Researcher: The target is a bacterial single-stranded DNA-binding protein: MSRIIIRKAIAQQRSVKGKNGTTYNFNEQNAALEKDGEDFPHPFRVRLADGQAPYPAGDYAVAPASFEIGQFGDLVIGRRLQLVPIMPAANPAAPK

The starting design is an 89-residue minibinder: SIREQLKRQFRRAEKRLERFIKAKDKVGPDDDPAMVKEVVELIEEQKDTVKEVRKNLGGEEYVIFIFLNNLNNLLSDIAKILDDPDDNQ

Folding the sequences together gives this model.
């Protein structure tokens, strides 16, 4: 099963003054996507809301709410992902 | 189908990135060096993300969605920083 890995609970805040003089603030967290059978996860950035605390270290999946269908039946891309922890399970048949 | 929607949106994102690669010439020596550095780094990062999406187009839709979502978010950031009319805020 593919999973999202958070190694450190650190939010990275970046401020960039754009060409029009507007200052843009980005609140992000480094993550990686691990595919089954691969040793080296591929990094990507998780966009956090302003003031959102970083996710704790752990393994995550994308919450189902992140997969939105738009008004015309299209998949909505580019919204902030919501991550939910993958519970470590010694017994995968157990609930939760 | 979801895969066909993902492929269509990926082709759109590829074209956006190519446009920004060419638009690197819109930044000049008078622009803020920190802004220029940020735009260049973001563009290079998204070249890698495009490679990952393309590699995975025949694979898990979940994986495609995660990388494509990341790509679209950061392309929108580039557009904002460059004041690009296509994304226009």
């Amino acid at each position: 099963m593919s999973r999202i890995i958070i190694r450190k609970a650190i939010a990275q805040q970046r401020s960039v003054k754009g060409k029009n003089g507007t200052t843009y603030n980005f609140n992000e967290q480094n993550a990686a996507l691990e595919k089954d059978g691969e040793d080296f996860p591929h990094p990507f950035r998780v966009r956090l809301a302003d003031g959102q605390a970083p996710y704790p270290a752990g393994d995550y999946a994308v919450a189902p709410a992140s997969f939105e269908i738009g008004q015309f039946g299209d998949l909505v891309i580019g919204r902030r992902l919501q991550l939910v922890p993958i519970m470590p399970a010694a017994n995968p048949a157990a609930p939760k | 189908s979801i895969r066909e929607q993902l492929k269509r949106q990926f082709r759109r994102a590829e074209k956006r990135l190519e446009r920004f690669i060419k638009a690197k010439d819109k930044v000049g020596p008078d622009d803020d060096p920190a802004m220029v550095k940020e735009v260049v780094e973001l563009i290079e990062e998204q070249k890698d993300t495009v490679k990952e999406v393309r590699k995975n187009l025949g694979g898990e839709e979940y994986v495609i969605f995660i990388f494509l979502n990341n790509l679209n978010n950061l392309l929108s950031d580039i557009a904002k920083i460059l004041d690009d009319p296509d994304d226009n805020q």

Where do they meet?

Modeller: Every structure and binding effect here is computed rather than measured. Binder helix 3 lies across the target's strands, contacting I4, L33, F44, V62 and I77, and farther along V16 and F26. Helix 2 forms salt bridges with target R14 and R45, while helix 1 reaches target D74 and L75. Each round is compared with the parent, the best design so far.

Researcher: Binder M35 in helix 2 rests on target V16, G18 and K19, and V63 in helix 3 on target L33 and K35. How do you rate M35W with V63F?

Modeller: Harmful to binding, most likely, so the parent stays. W35 keeps target K19 and hydrogen-bonds to the K17 backbone, but leaves V16 and G18. F63 keeps the same partners. Either ring may be too bulky, but their effects cannot be separated.

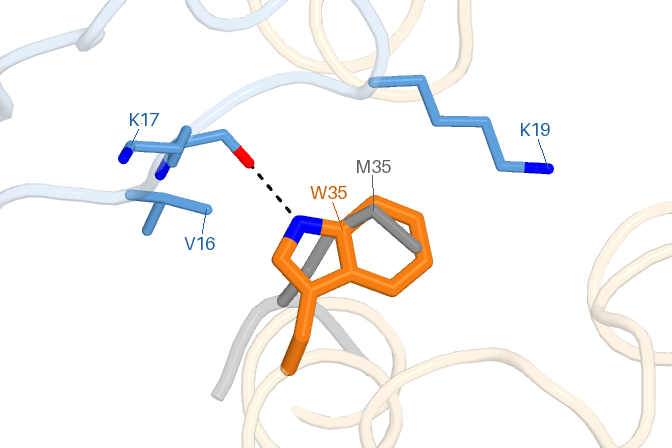
M35W near target V16, K17 and K19, with the old binder laid onto the new pose, the old side chain gray, the new one orange and target residues blue. Here and below, any dashes link polar atoms that lie close in one sampled model; the text follows the consensus of the predictions, so the two can differ.

Researcher: Binder Y62 in helix 3 touches target S2, V62 and F67 and hydrogen-bonds to the V62 backbone. Does Y62I impair binding?

Modeller: No, predicted binding is left intact, though the replacement is not adopted. Isoleucine loses the hydrogen bond and target S2 but still meets V62 and F67, suggesting that the nonpolar contact is enough.

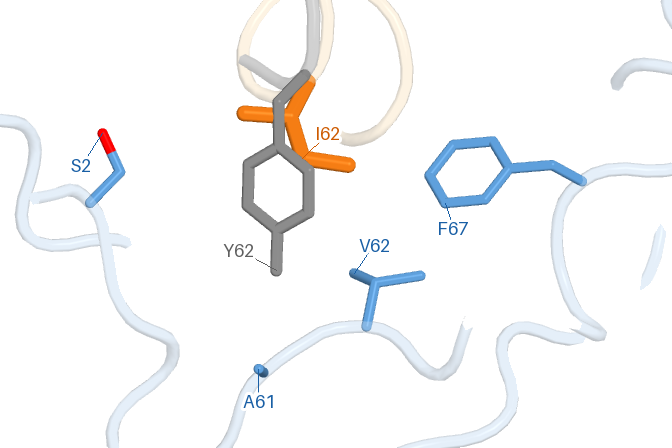
Y62I near target S2, V62 and F67.

Researcher: Binder I66 in helix 3 sits among target I4, L33, F44 and V62. Is binding worse or better with I66K?

Modeller: Far worse in the prediction, so I66 stays. The variant cannot be placed reliably on the target, leaving its contacts unknown. Burying a charge among these nonpolar side chains is probably too costly.

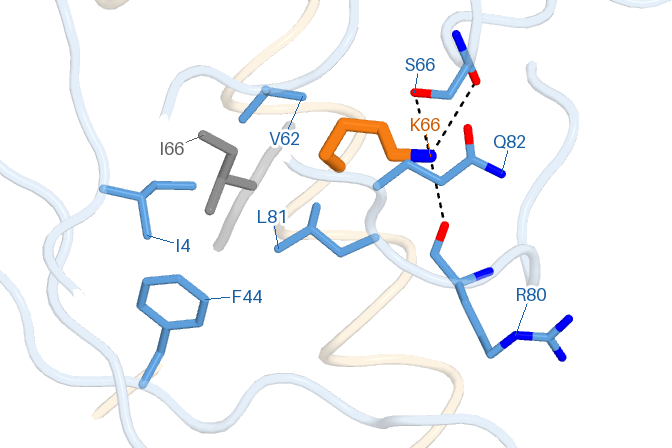
I66K with target I4, F44, V62 and L81.

Researcher: Binder E52 in helix 2 touches and hydrogen-bonds to target H42. What does E52Y do to affinity?

Modeller: It raises predicted affinity, and this becomes the parent. Y52 lies against target H42 and E38 and hydrogen-bonds to the latter. The ring probably covers more surface while removing a negative charge near that glutamate.

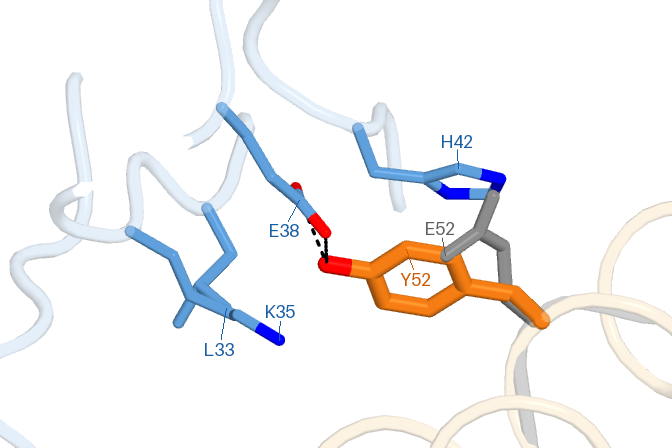
E52Y near target E38 and H42.

Researcher: Binder Q5 in helix 1 touches target D74 and hydrogen-bonds to the G73 and L75 backbone. In helix 3, L68 meets target I77, and I81 meets target V16 and F26, with a backbone bond to K19. How do you rate Q5E, L68F and I81M together?

Modeller: Most likely harmful to binding, and none is kept. F68 and M81 retain their partners. E5 touches target D74 and L75 but loses its hydrogen bonds. Placing an acid beside D74 may contribute, though this round isolates no replacement.

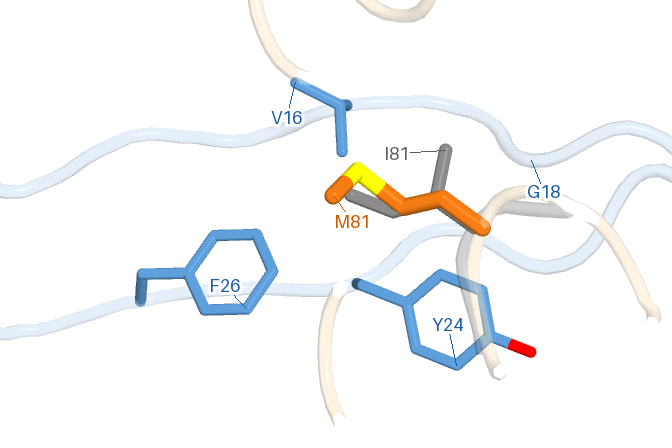
I81M near target V16, G18, Y24 and F26.

Researcher: Binder N70 in helix 3 touches target F44 and hydrogen-bonds to the R45 backbone. Does N70Y impair binding?

Modeller: No, it improves predicted binding and joins the parent. Y70 lies against both target F44 and R45 and hydrogen-bonds to R45. Tyrosine plausibly suits this pair by offering a broad ring with a polar tip.

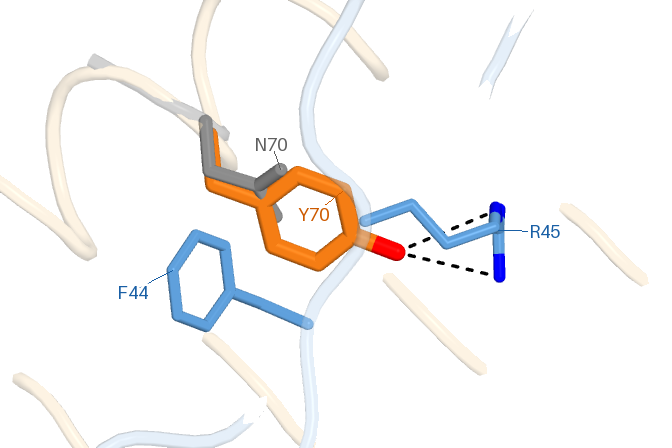
N70Y near target F44 and R45.

Researcher: In this parent, binder Y62 touches target V62 and F67 and retains its backbone hydrogen bond. Is binding worse or better with Y62I here?

Modeller: Neither; modelled binding is about the same, and the parent stays. Isoleucine again keeps both nonpolar partners, so the hydrogen bond looks dispensable.

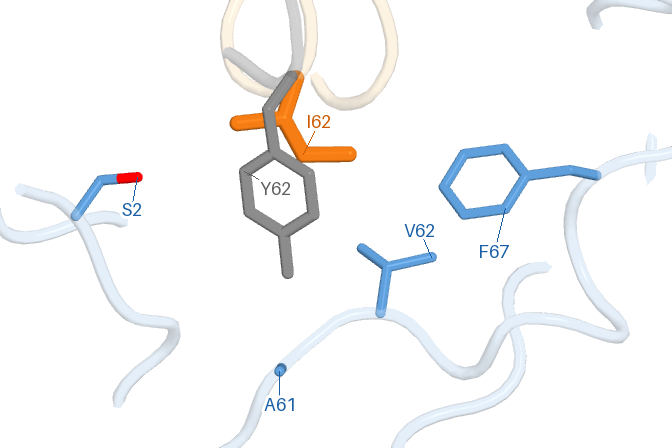
Y62I beside target A61, V62 and F67.

Researcher: Binder V27, in a loop, has no lasting target contact. In helix 3, F67 lies on target L33, H42 and F44, and K80 on target Y24. What do V27N, F67T and K80M do to affinity?

Modeller: They lower predicted affinity and are dropped. N27 still has no stable partner, while M80 keeps target Y24 and adds F26. T67 only grazes target L33 and H42. Losing the large side chain there is a plausible cause, though not an isolated one.

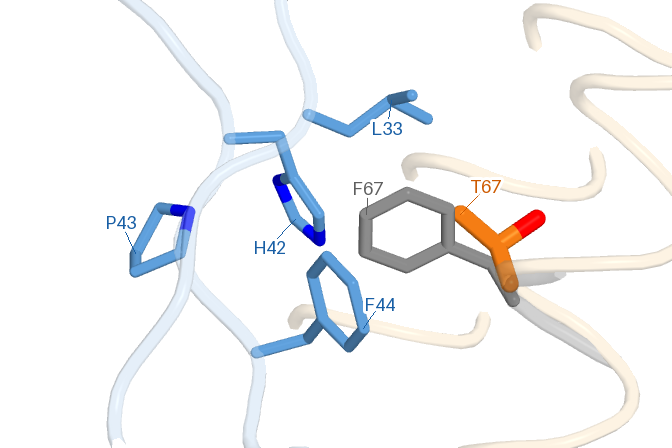
F67T near target L33, H42 and F44.

Researcher: Binder V63 touches target L33, and binder F67 covers that same patch. N69, also in helix 3, touches target G78 and L81 and hydrogen-bonds to the G78 and R79 backbone. How do you rate V63I, F67M and N69G?

Modeller: Neutral for binding, most likely, so the parent is unchanged. I63 adds target S2 and K35, M67 keeps the ring's partners, and G69 loses its hydrogen bonds, just brushing target I77. Methionine seems able to cover the patch, although gains and losses may be cancelling.

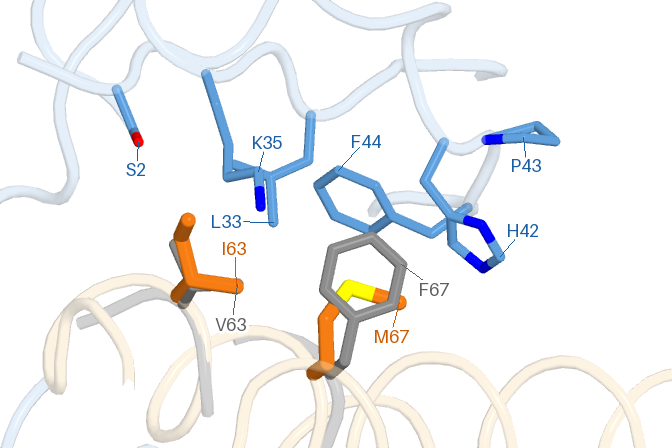
F67M and V63I near target S2, L33, K35, H42 and F44.

Researcher: Binder M35 now rests on target G18 and K19. Does M35Q impair binding?

Modeller: Yes, predicted binding is impaired, and M35 stays. Glutamine trades that packing for hydrogen bonds to the target backbone at K17 and G18, and binder D83 leaves target N20. The new bonds may not repay the cost of taking an amide out of water.

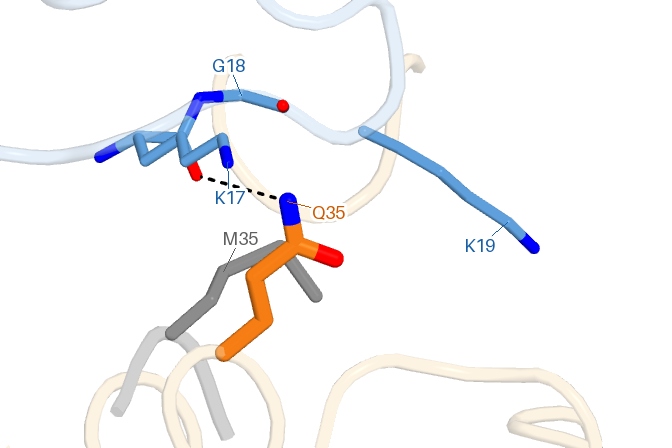
M35Q near target K17, G18 and K19.

Researcher: Binder I66 contacts target I4, F44 and V62, while N69 bonds to the target backbone at G78 and R79. Is binding worse or better with I66Y and N69W?

Modeller: It is predicted to be far worse, and neither is kept. Y66 meets target I4, L33, V62 and L81 but loses F44. W69 spreads over target I77, R79, R80 and L81. Binder Y62 and Y70 lose their hydrogen bonds to the target, so the added rings together may wedge the helix out of position.

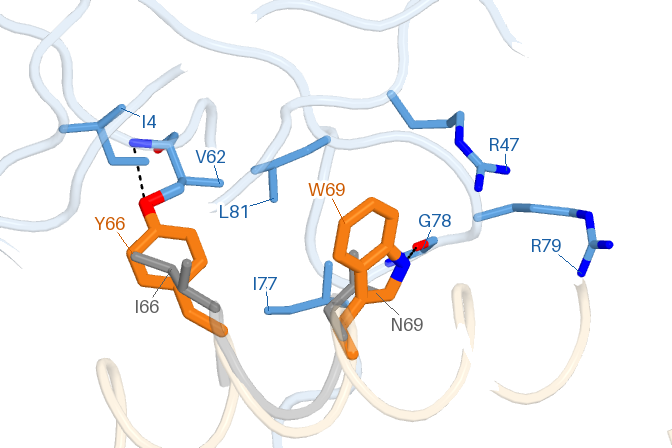
I66Y and N69W near target I4, V62, I77, R79 and L81.

Researcher: Binder L68 touches target I77. What does L68F alone do to affinity?

Modeller: It lowers computed affinity, so L68 stays. The ring still meets target I77, but neighbouring binder N69 loses both its packing and its hydrogen bond with target G78. A rigid, bulky group may disturb the local fit.

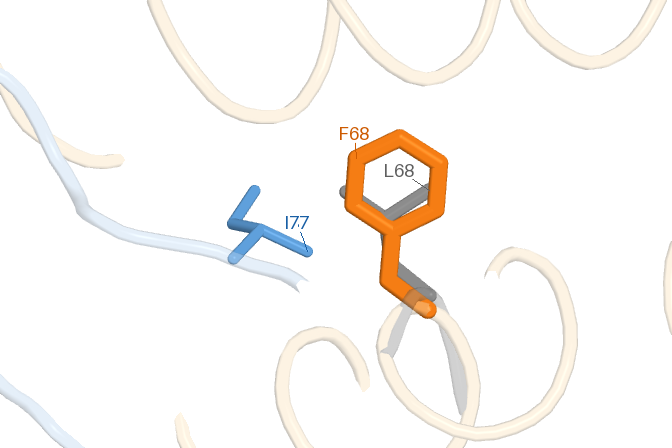
L68F beside target I77.

Researcher: Binder V27 lacks a stable partner, Y62 meets target V62 and F67, and L74 in helix 3 grazes target R45. How do you rate V27L, Y62I and L74I?

Modeller: Beneficial to binding, most likely, and all three enter the parent. L27 brushes target K19, I62 keeps its nonpolar partners, and I74 lightly contacts target R14, E28, R45 and R47. These contacts do not explain the gain. Y62I alone is neutral, which points to the other replacements or the combination.

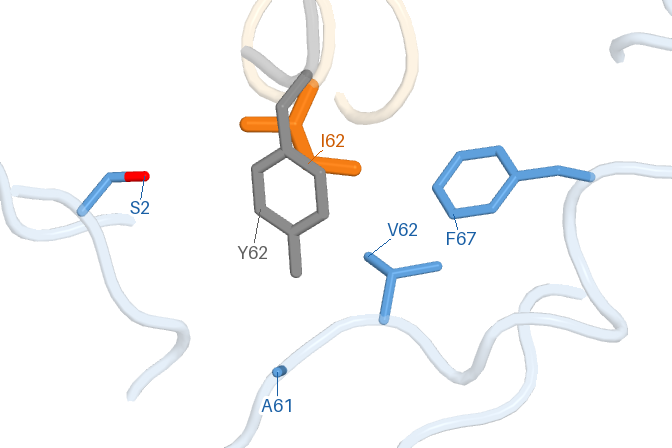
Y62I with target S2, A61, V62 and F67.

Researcher: Binder D77 in helix 3 forms salt bridges with target R14 and R47, touches F26 and sits near the like charge of E28. Does D77E impair binding?

Modeller: No, binding is expected to remain intact, and the parent keeps D77. Glutamate retains target R14 and F26, loses the R47 bridge and remains near E28. Preserving the charge may matter more than its exact reach.

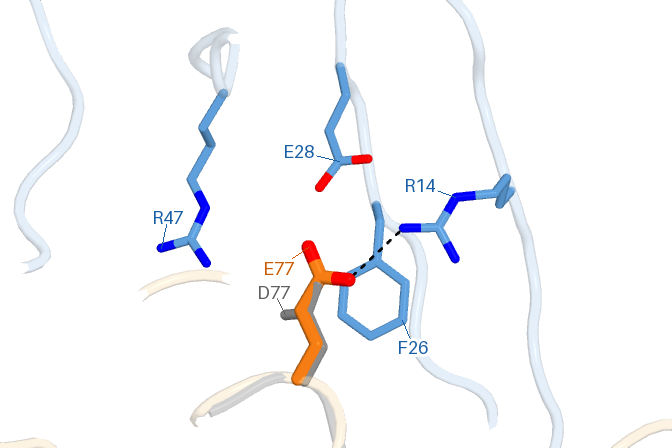
D77E near target R14, F26, E28 and R47.

Researcher: Binder L68 still rests on target I77. Is binding worse or better with L68M?

Modeller: Neither, by prediction, so the parent stays. Methionine keeps target I77, perhaps flexing where phenylalanine cannot. Binder N69 loses its hydrogen bond to target G78 here too, so that loss alone is unlikely to explain the L68F result.

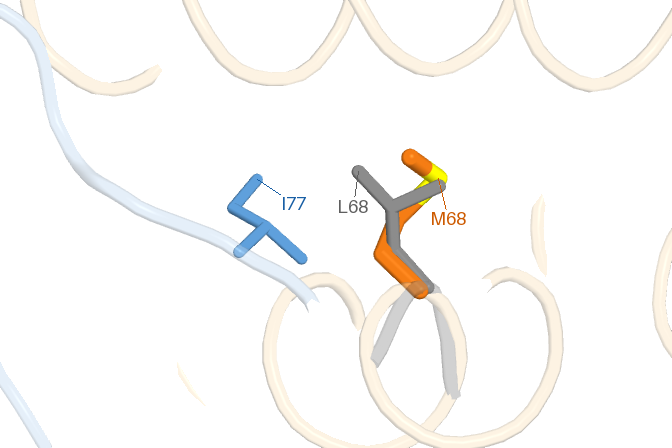
L68M beside target I77.

Researcher: Binder F67 lies on target L33, H42 and F44, while binder D84, in a loop, makes no lasting contact. What do F67Y and D84V do to affinity?

Modeller: They raise predicted affinity, and both are kept. Y67 retains the ring's partners and adds a hydrogen bond to the target H42 backbone, while V84 finds no stable partner. Binder Q9 and R12 also engage target D74. The added hydroxyl is a plausible reason, but the pair shares the credit.

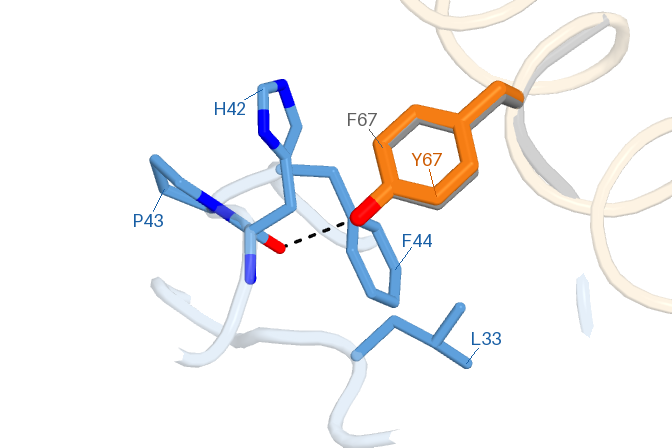
F67Y near target L33, H42, P43 and F44.

Researcher: Which design ranks highest overall?

Modeller: The one carrying V27L, E52Y, Y62I, F67Y, N70Y, L74I and D84V. Its predicted binding is far better than the start's, and its interface is modelled with confidence: SIREQLKRQFRRAEKRLERFIKAKDKLGPDDDPAMVKEVVELIEEQKDTVKYVRKNLGGEEIVIFIYLNYLNNILSDIAKILDVPDDNQ

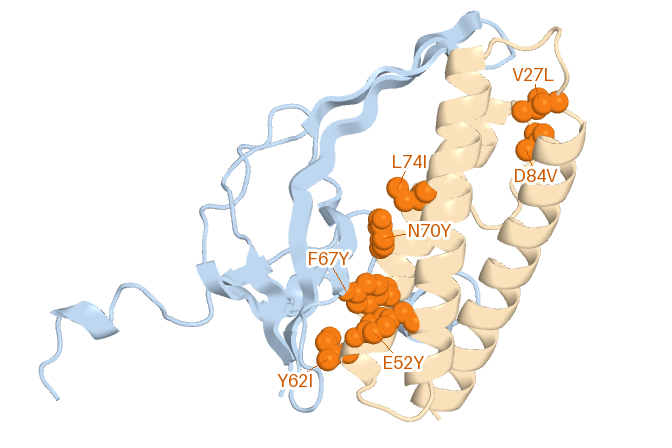
The whole final complex, with the target pale blue, the binder pale orange and side chains that differ from the start as orange spheres.

Researcher: What does this target want from a binder?

Modeller: The predictions favor a nonpolar centre on helix 3, with I66 against target I4, F44 and V62, and F65 against target F67, L75 and I77. Binder position 62 accepts isoleucine or tyrosine. Around that centre they favor tyrosines that both pack and hydrogen-bond: Y52 by target E38 and H42, Y70 by target F44 and R45, and, less certainly, Y67 by target H42.

They prefer methionine to glutamine at binder position 35, and leucine or methionine to phenylalanine at 68. Either acid serves at 77, facing the target's arginines. They disfavor lysine at 66 and large rings at 66 and 69 together most strongly, and possibly a small polar residue at 67. New contacts appear to help most when the existing nonpolar fit is preserved.